# Fitting a helical minibinder to an HxlR-type domain

A surface that mixes oily side chains with charged groups and exposed backbone poses a problem of balance. A binder must cover the hydrocarbon without crowding it, and compensate any polar group that it cuts off from water. Here that surface belonged to an HTH hxlR-type domain-containing protein from Alphaproteobacteria, and the binder was a miniprotein of 87 residues.

Target sequence: MRYAAGIFGDKWCFILLRDILLHGKRYYGEFLTSEEKISTNILANRLAHLEQTGMLTRHVDAQKKSKVFYLPTAKARALLPAFLNIMVWSTEHDAQTEAPDSFAKAMQQDPIKTVEYYQRQIDAADARCHSTSNS

Starting binder sequence: SSFKERFAKVVEEFLKENPGLPEEYKEAVDALADIFFGGGDDDDDDDDDDDDDDDDDDDDDDDDDISFEMFLAGLAGLLQYVKALRS

Co-folded model of the target and the binder:
Amino acid sequence: MRYAAGIFGDKWCFILLRDILLHGKRYYGEFLTSEEKISTNILANRLAHLEQTGMLTRHVDAQKKSKVFYLPTAKARALLPAFLNIMVWSTEHDAQTEAPDSFAKAMQQDPIKTVEYYQRQIDAADARCHSTSNS
Amino acid sequence: SSFKERFAKVVEEFLKENPGLPEEYKEAVDALADIFFGGGDDDDDDDDDDDDDDDDDDDDDDDDDISFEMFLAGLAGLLQYVKALRS
């Protein structure tokens, strides 16, 4: 699939935001487990870019010292409907995409409920991070 | 380039059609464009070494079209969601 090989080199920011918004990834090491297998050099560069553009905030874990995690900002969370519809587009354009059929139908039938479901998953993923300030 | 101009026109039309859009969604539109458009300044600069192959090296038309369609799908998702919230 030429699209995947060519675009992955340039579109790592999309992959990271997908993993943050849709898969609940927060800690640096979790991003290394994606099927696209991002290198540490690219990962560090793209996380820094997302921080600089106001999509993420970077934090040192309060309990697991030397561990770093990233939280999506309100700006990144506002992209959630866009990312969900891009995933629907992928299932319609590429039959080889492994996005669940139930996901695509949920987004088409009730986008507000679907977005709210993922917003709760984002809140849950944020809550699993060991922040130093209030709870 | 013409792709950058196409993105800019789509963003301008989107904002014109949605004048009451909350600020965070206006910023999200810009961020979406940056994801698909701003990160690729032709920094993989080794297109001189690609003579080991021989086939169709029209290397960018399909990728640019796919990126533009994905960007449009993202904008459509934002629009659908904002319209649903306002109804």

All structures and outcomes were computed rather than measured, with changes in binding reflecting how a predictive model rated each variant's interface. Each round mutated the current lead, meaning the best binder design up to that point.

## The faces of the second and third helices

In the I35K and A76H variant of round 1, the interaction with the target was predicted to be weakened. The binder's I35, on its second helix, had rested against the target's F14, L17 and F83. Lysine gave these up for the target's T53, and the binder shifted. Position 76, on the third helix, only grazed the target's N85 with either side chain. The likelier cause was therefore a charged residue at a hydrophobic site, although the mutations were not tested apart.

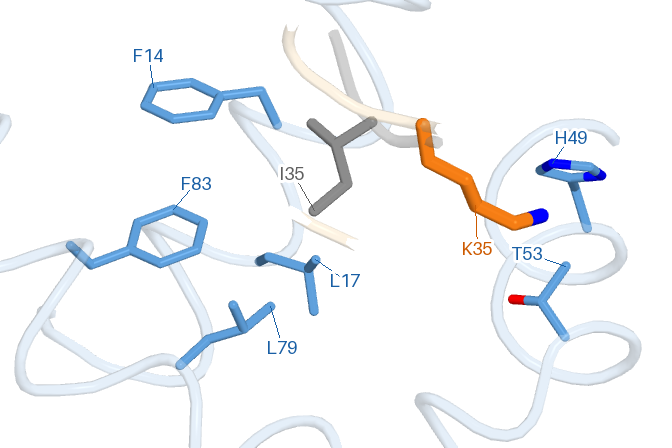
I35K near the target's F14, L17, T53 and F83, with the old side chain gray, the new one orange and target residues blue. Throughout, dashed lines are the polar contacts of just the one model drawn; the description keeps to bonds found in a majority of the models.

Computed against the current lead, E69Y with G77I in round 2 was strongly negative for binding. On the binder's third helix, E69 had lain against the target's W89, while G77 skimmed its P81 and N85. The variant could not be placed reliably, so its contacts were unknown. Glycine often lets helices approach closely, and a branched replacement may have obstructed that approach.

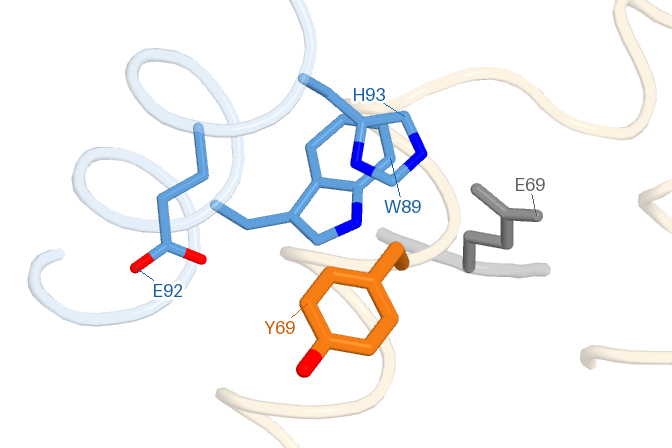
E69Y, overlaid on the earlier design's pose, beside the target's W89, E92 and H93.

If round 3's E27D and G77R went ahead, the current lead was expected to remain by far the better binder. The binder's E27 had touched the target's K75, and aspartate kept the charge on a shorter arm. Arginine added both length and charge opposite the target's P81 and N85. Again no dependable binding mode emerged, which strengthened the suspicion of crowding at binder position 77.

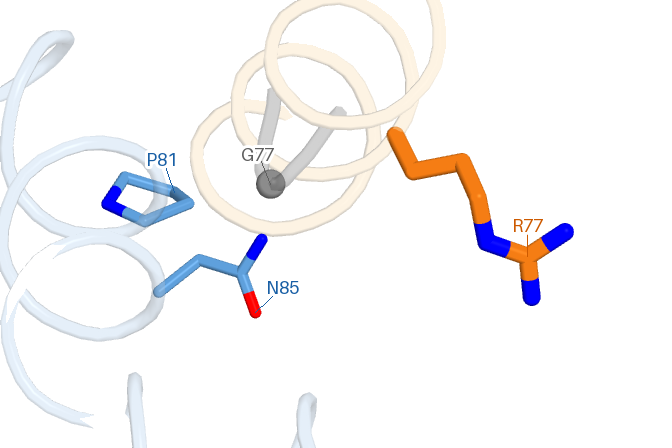
G77R, overlaid on the earlier design's pose, facing the target's P81 and N85.

Round 4 combined F36Y, D43H and Y81M, and the predicted interaction was greatly weakened. The binder's F36 had met the target's F14 and I86, and its Y81 had covered the target's P81, I112 and V115. Its loop residue D43 had no regular partner. Burying a hydroxyl at one site or losing a broad ring at the other could have been costly, but the modelled complex was too uncertain to tell.

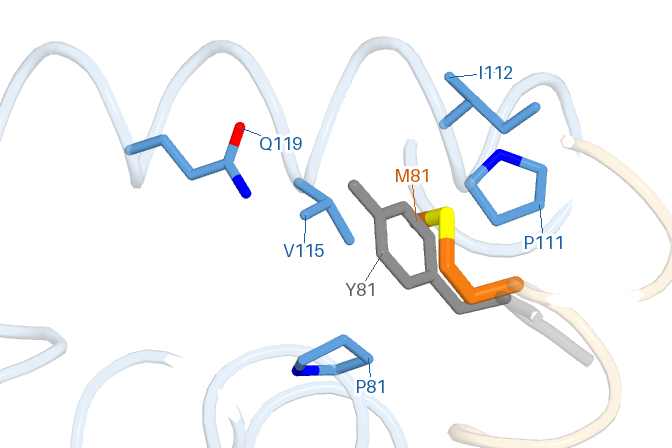
Y81M near the target's P81, I112 and V115.

Set against the current lead, round 5's E69S and L78I were computed to be positive for binding. At binder position 69, serine kept contact with the target's W89 while shedding a charge. At position 78, leucine had touched the target's P81 and A82, whereas isoleucine retained only A82. These contacts did not explain the gain, and neither mutation could take sole credit. Both were carried forward.

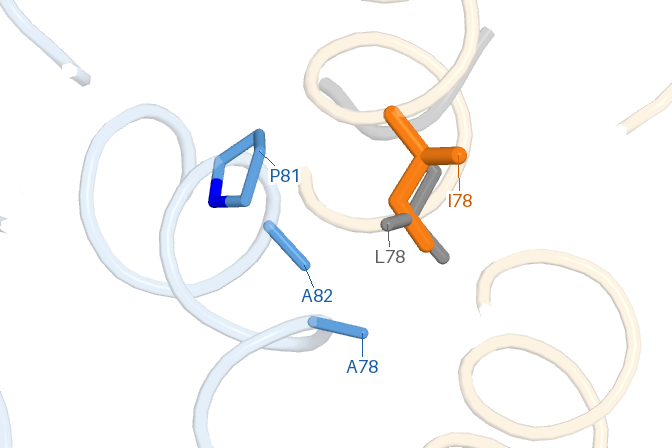
L78I beside the target's A78, P81 and A82.

With E27I and I78E in round 6, the current lead was expected to stay well ahead. Binder position 27 only brushed the target's K75, before and after. Glutamate at position 78 reached the target's P81 as well as A82, but neither side chain could satisfy a carboxylate. The binder moved, and its Y25, A28 and F36 lost the target's A78, L79 and I7, respectively. An unpaired charge was a plausible cause.

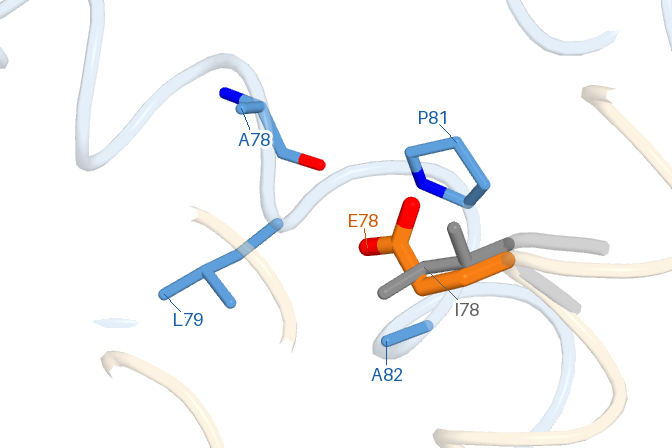
I78E among the target's A78, L79, P81 and A82.

## The target's N-terminal loop and neighboring helices

In round 7's F36V, D42P and M70Y variant, the modelled interaction was weakened. At binder position 36, valine exchanged the target's I7 and I86 for F8 and a backbone hydrogen bond with G9. At position 70, methionine had met the target's I7, F14 and W89; tyrosine lost F14 but added A4, F8 and I86. The binder's loop position 42 stayed out of contact. The new contacts may not have repaid the disturbance to the original hydrophobic fit.

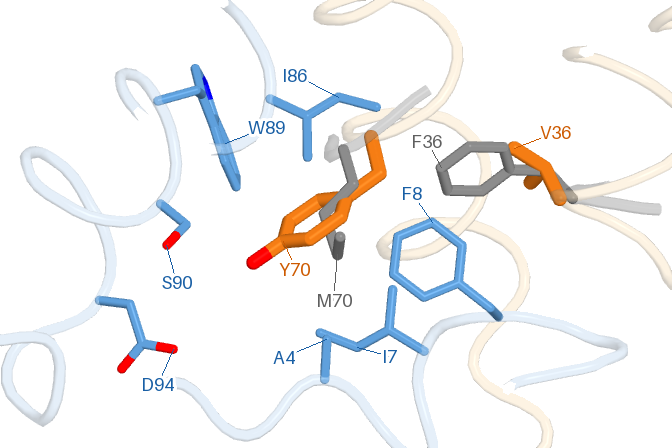
M70Y and F36V near the target's A4, I7, F8, I86 and W89.

In round 8, F3W, V11T and D64V were computed to favor binding over the current lead. None of these binder positions had previously held a steady contact. Now W3 on the first helix and V64 on the third both met the target's F8, while the binder's T11 remained unengaged. Nonpolar cover for that aromatic ring offered a reasonable explanation, though the individual contributions were unresolved. All three mutations were kept.

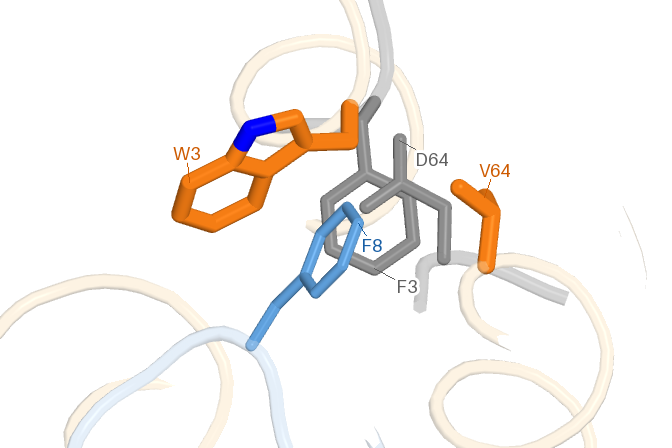
F3W and D64V around the target's F8.

If round 9's A33F and D62A went ahead, the current lead was expected to be roughly matched. Neither position, on the binder's second and third helices respectively, engaged the target before or after. The binder's F37 picked up the target's F8, but to no apparent benefit, and the pair was not retained.

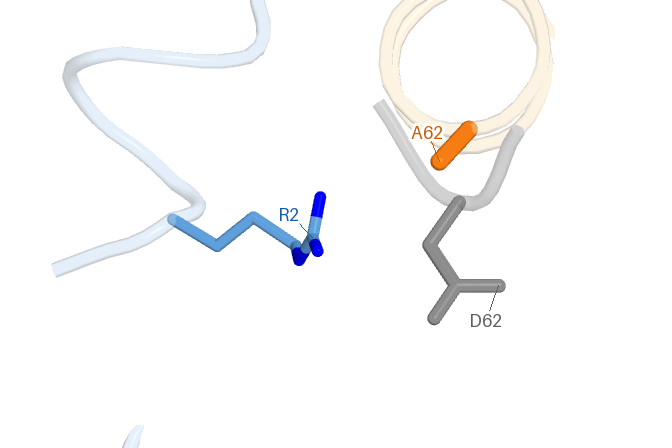
D62A and the target's R2.

Round 10 introduced A28V and M70G, and the predicted interaction was much weaker. Valine at binder position 28 kept alanine's partners, the target's A78 and L79. Glycine, however, surrendered methionine's hold on the target's I7 and F14 and only skimmed I86 and W89. The binder slid, and its Y25, F36 and V64 also lost contacts. Removing the methionine probably left a cavity, and glycine may also have loosened the helix.

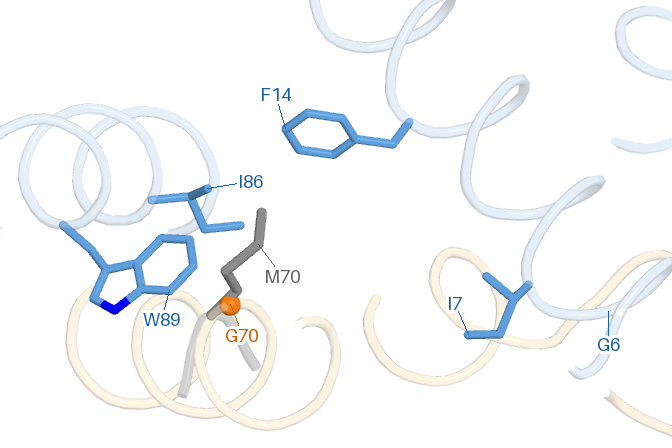
M70G near the target's I7, F14, I86 and W89.

## The central helical contact

Computed against the current lead, A73S with G77W in round 11 was strongly unfavorable for binding. The binder's A73 had nestled against the target's I86 and W89, its backbone hydrogen-bonded to N85, while G77 lay close to the target's P81, A82 and N85. No credible arrangement was found for the variant. Every enlargement of position 77 had now ended this way, suggesting a lack of room, although each came with another mutation.

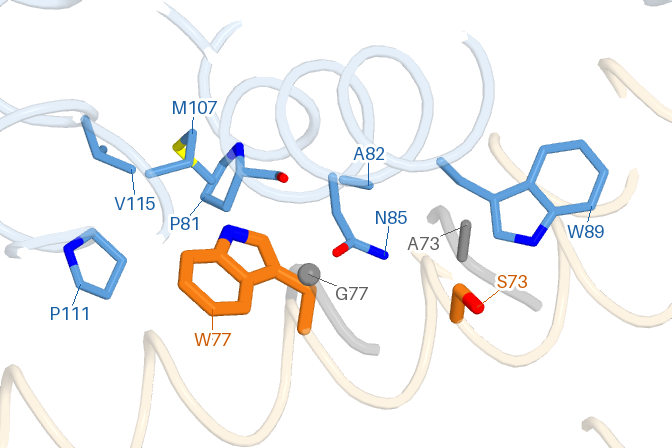
A73S and G77W near the target's P81, A82, N85 and W89.

Had A31M and L32H gone ahead in round 12, the current lead would have remained the better predicted binder. Methionine at binder position 31 kept the target's M55 and also reached K75. Next door, leucine had sat firmly against the target's L79 and A82, whereas histidine made only glancing contact with these and I86. A flat, polar ring was presumably a poor substitute on this aliphatic patch.

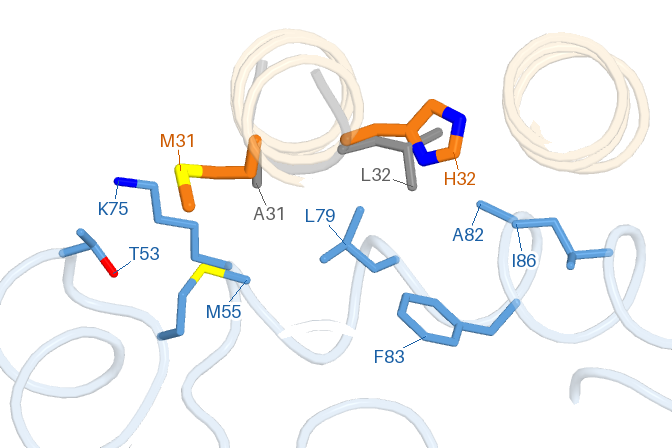
A31M and L32H near the target's M55, K75, L79 and A82.

In the E27Y, I35V and V64T variant of round 13, the modelled interaction was sharply weakened. Binder position 27 still only grazed the target's K75. Valine at position 35 kept the target's F14 but lost L17, F83 and a backbone hydrogen bond with D10. Threonine at position 64 let go of the target's F8. As the binder shifted, its W3 also left F8 and its F36 lost a backbone bond with the target's G9. Small chemical changes had apparently undermined neighboring anchors together.

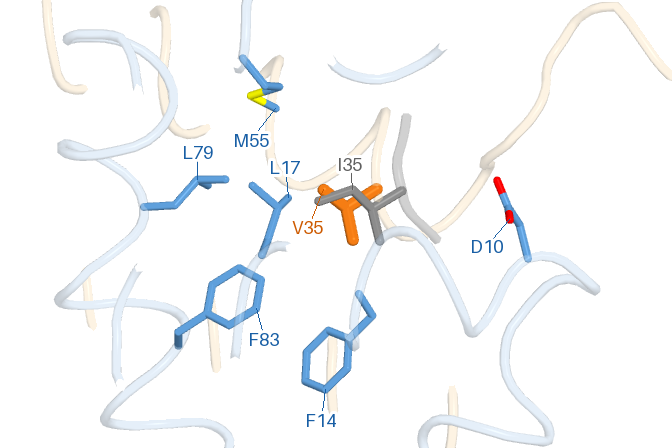
I35V near the target's D10, F14, L17 and F83.

Round 14's E27Q and D62E were computed to be about neutral for binding, and the current lead was unchanged. Glutamine at binder position 27 settled more closely against the target's K75 than glutamate had, while position 62 remained without a partner. A negative charge opposite that lysine therefore seemed dispensable.

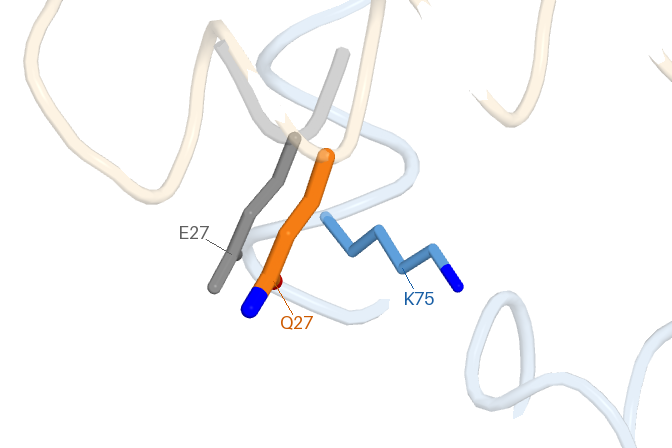
E27Q beside the target's K75.

With I35Y and A84I in round 15, the current lead was expected to remain far superior. Tyrosine at binder position 35 kept the target's L17 and the backbone bond with D10, reached C13, L50 and M55, and hydrogen-bonded to T53. Yet it abandoned F14 and F83, and the displaced binder's F36 and M70 both lost the target's I7. Binder position 84 touched the target's I112 either way. Taken with lysine and valine, this suggested that position 35 depended on isoleucine's particular size and shape.

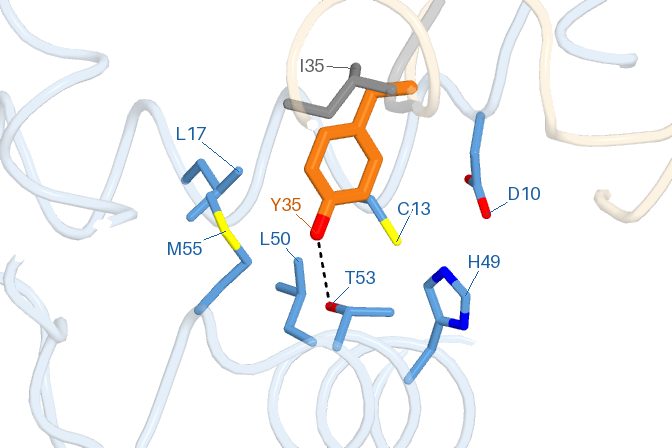
I35Y near the target's D10, C13, L17, L50, T53 and M55.

## The ends of the third helix

In round 16's F37T and I66Y variant, the interaction was predicted to be strengthened. The binder's I66 had touched the target's W89, and tyrosine kept that contact while extending to the target's G6. A glycine leaves backbone exposed, where a flat ring can lie comfortably. Binder position 37 only brushed the target's G9 in either form, so tyrosine was the likelier, though unproven, contributor. Both mutations joined the current lead.

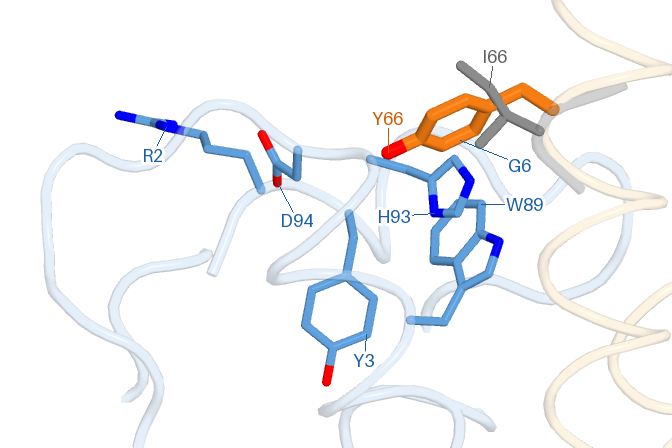
I66Y near the target's Y3, G6, W89 and H93.

Relative to the current lead, D62A, S67V and L72R in round 17 were computed to be negative for binding. Binder positions 62 and 72 had no lasting contacts before or after. The binder's S67, however, had hydrogen-bonded to the backbone of the target's F8, and valine could offer only nonpolar contact. The binder's D63 and V64 also lost F8, and its F36 lost the target's I7. The serine hydroxyl had probably helped to align the binder with this loop.

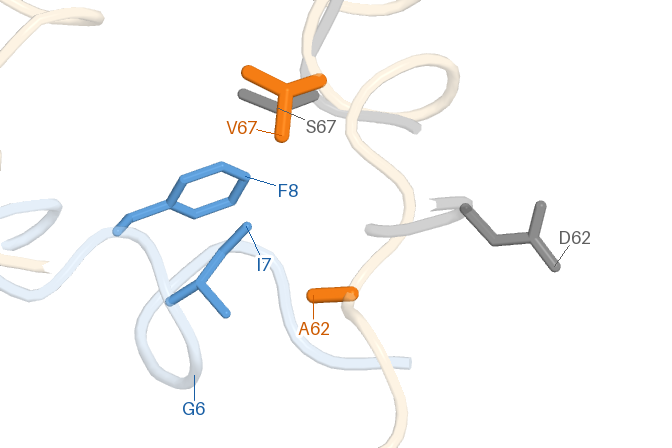
S67V and D62A near the target's G6, I7 and F8.

If round 18's D59A and Q80M went ahead, the current lead was expected to be approximately equalled. Alanine at the binder's previously unengaged loop position 59 grazed the target's F8. At position 80, glutamine's light touch on the target's N85 gave way to methionine resting against P111. These peripheral contacts apparently added little, and neither mutation was kept.

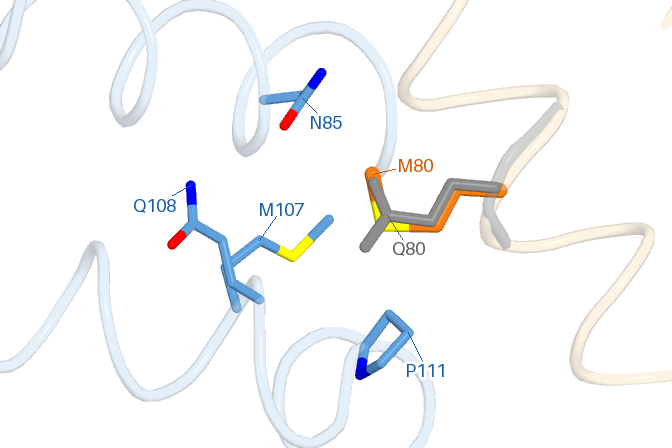
Q80M near the target's N85, M107 and P111.

## What the site asked of a binder

The best design was that of round 16, which carried F3W, V11T, F37T, D64V, I66Y, E69S and L78I. Its interface was modelled with confidence, and it was predicted to bind far better than the starting design.

Final binder sequence: SSWKERFAKVTEEFLKENPGLPEEYKEAVDALADIFTGGGDDDDDDDDDDDDDDDDDDDDDDDVDYSFSMFLAGLAGILQYVKALRS

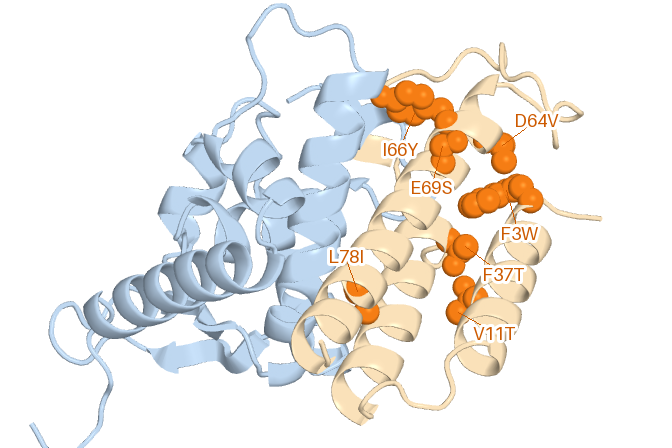
The final complex, with the target pale blue, the binder pale orange and side chains that differ from the start shown as orange spheres.

The predictions favored a closely fitted hydrophobic core. On the binder's second helix, this meant leucine at 32 against the target's L79, isoleucine at 35 against F14 and L17, and phenylalanine at 36 against I7, F14 and I86. On the third, it meant methionine at 70 among the target's Y3, I7, I86 and W89, isoleucine at 78 against A82, and tyrosine at 81 across P81, I112 and V115. Where the helices came closest, the favored binder residues were small, with alanine at 73 and glycine at 77.

The target's N-terminal segment called for both nonpolar cover and hydrogen bonds. The favored design set its W3 and V64 against the target's F8, and its Y66 against G6 and W89, with its S69 also beside W89. The binder's S67 bonded to the backbone of the target's F8, while the backbones of binder residues 35 and 36 paired with the target's D10 and G9.

With the caveat that mutations were always tested in groups, the predictions argued against charge at binder positions 35 and 78, polar rings at 32 and 36, bulk at 77, resizing 35 or 70, and removing the hydroxyl at 67. They gave little reward for extra contacts at the rim, and none for new contacts that came at the expense of the core.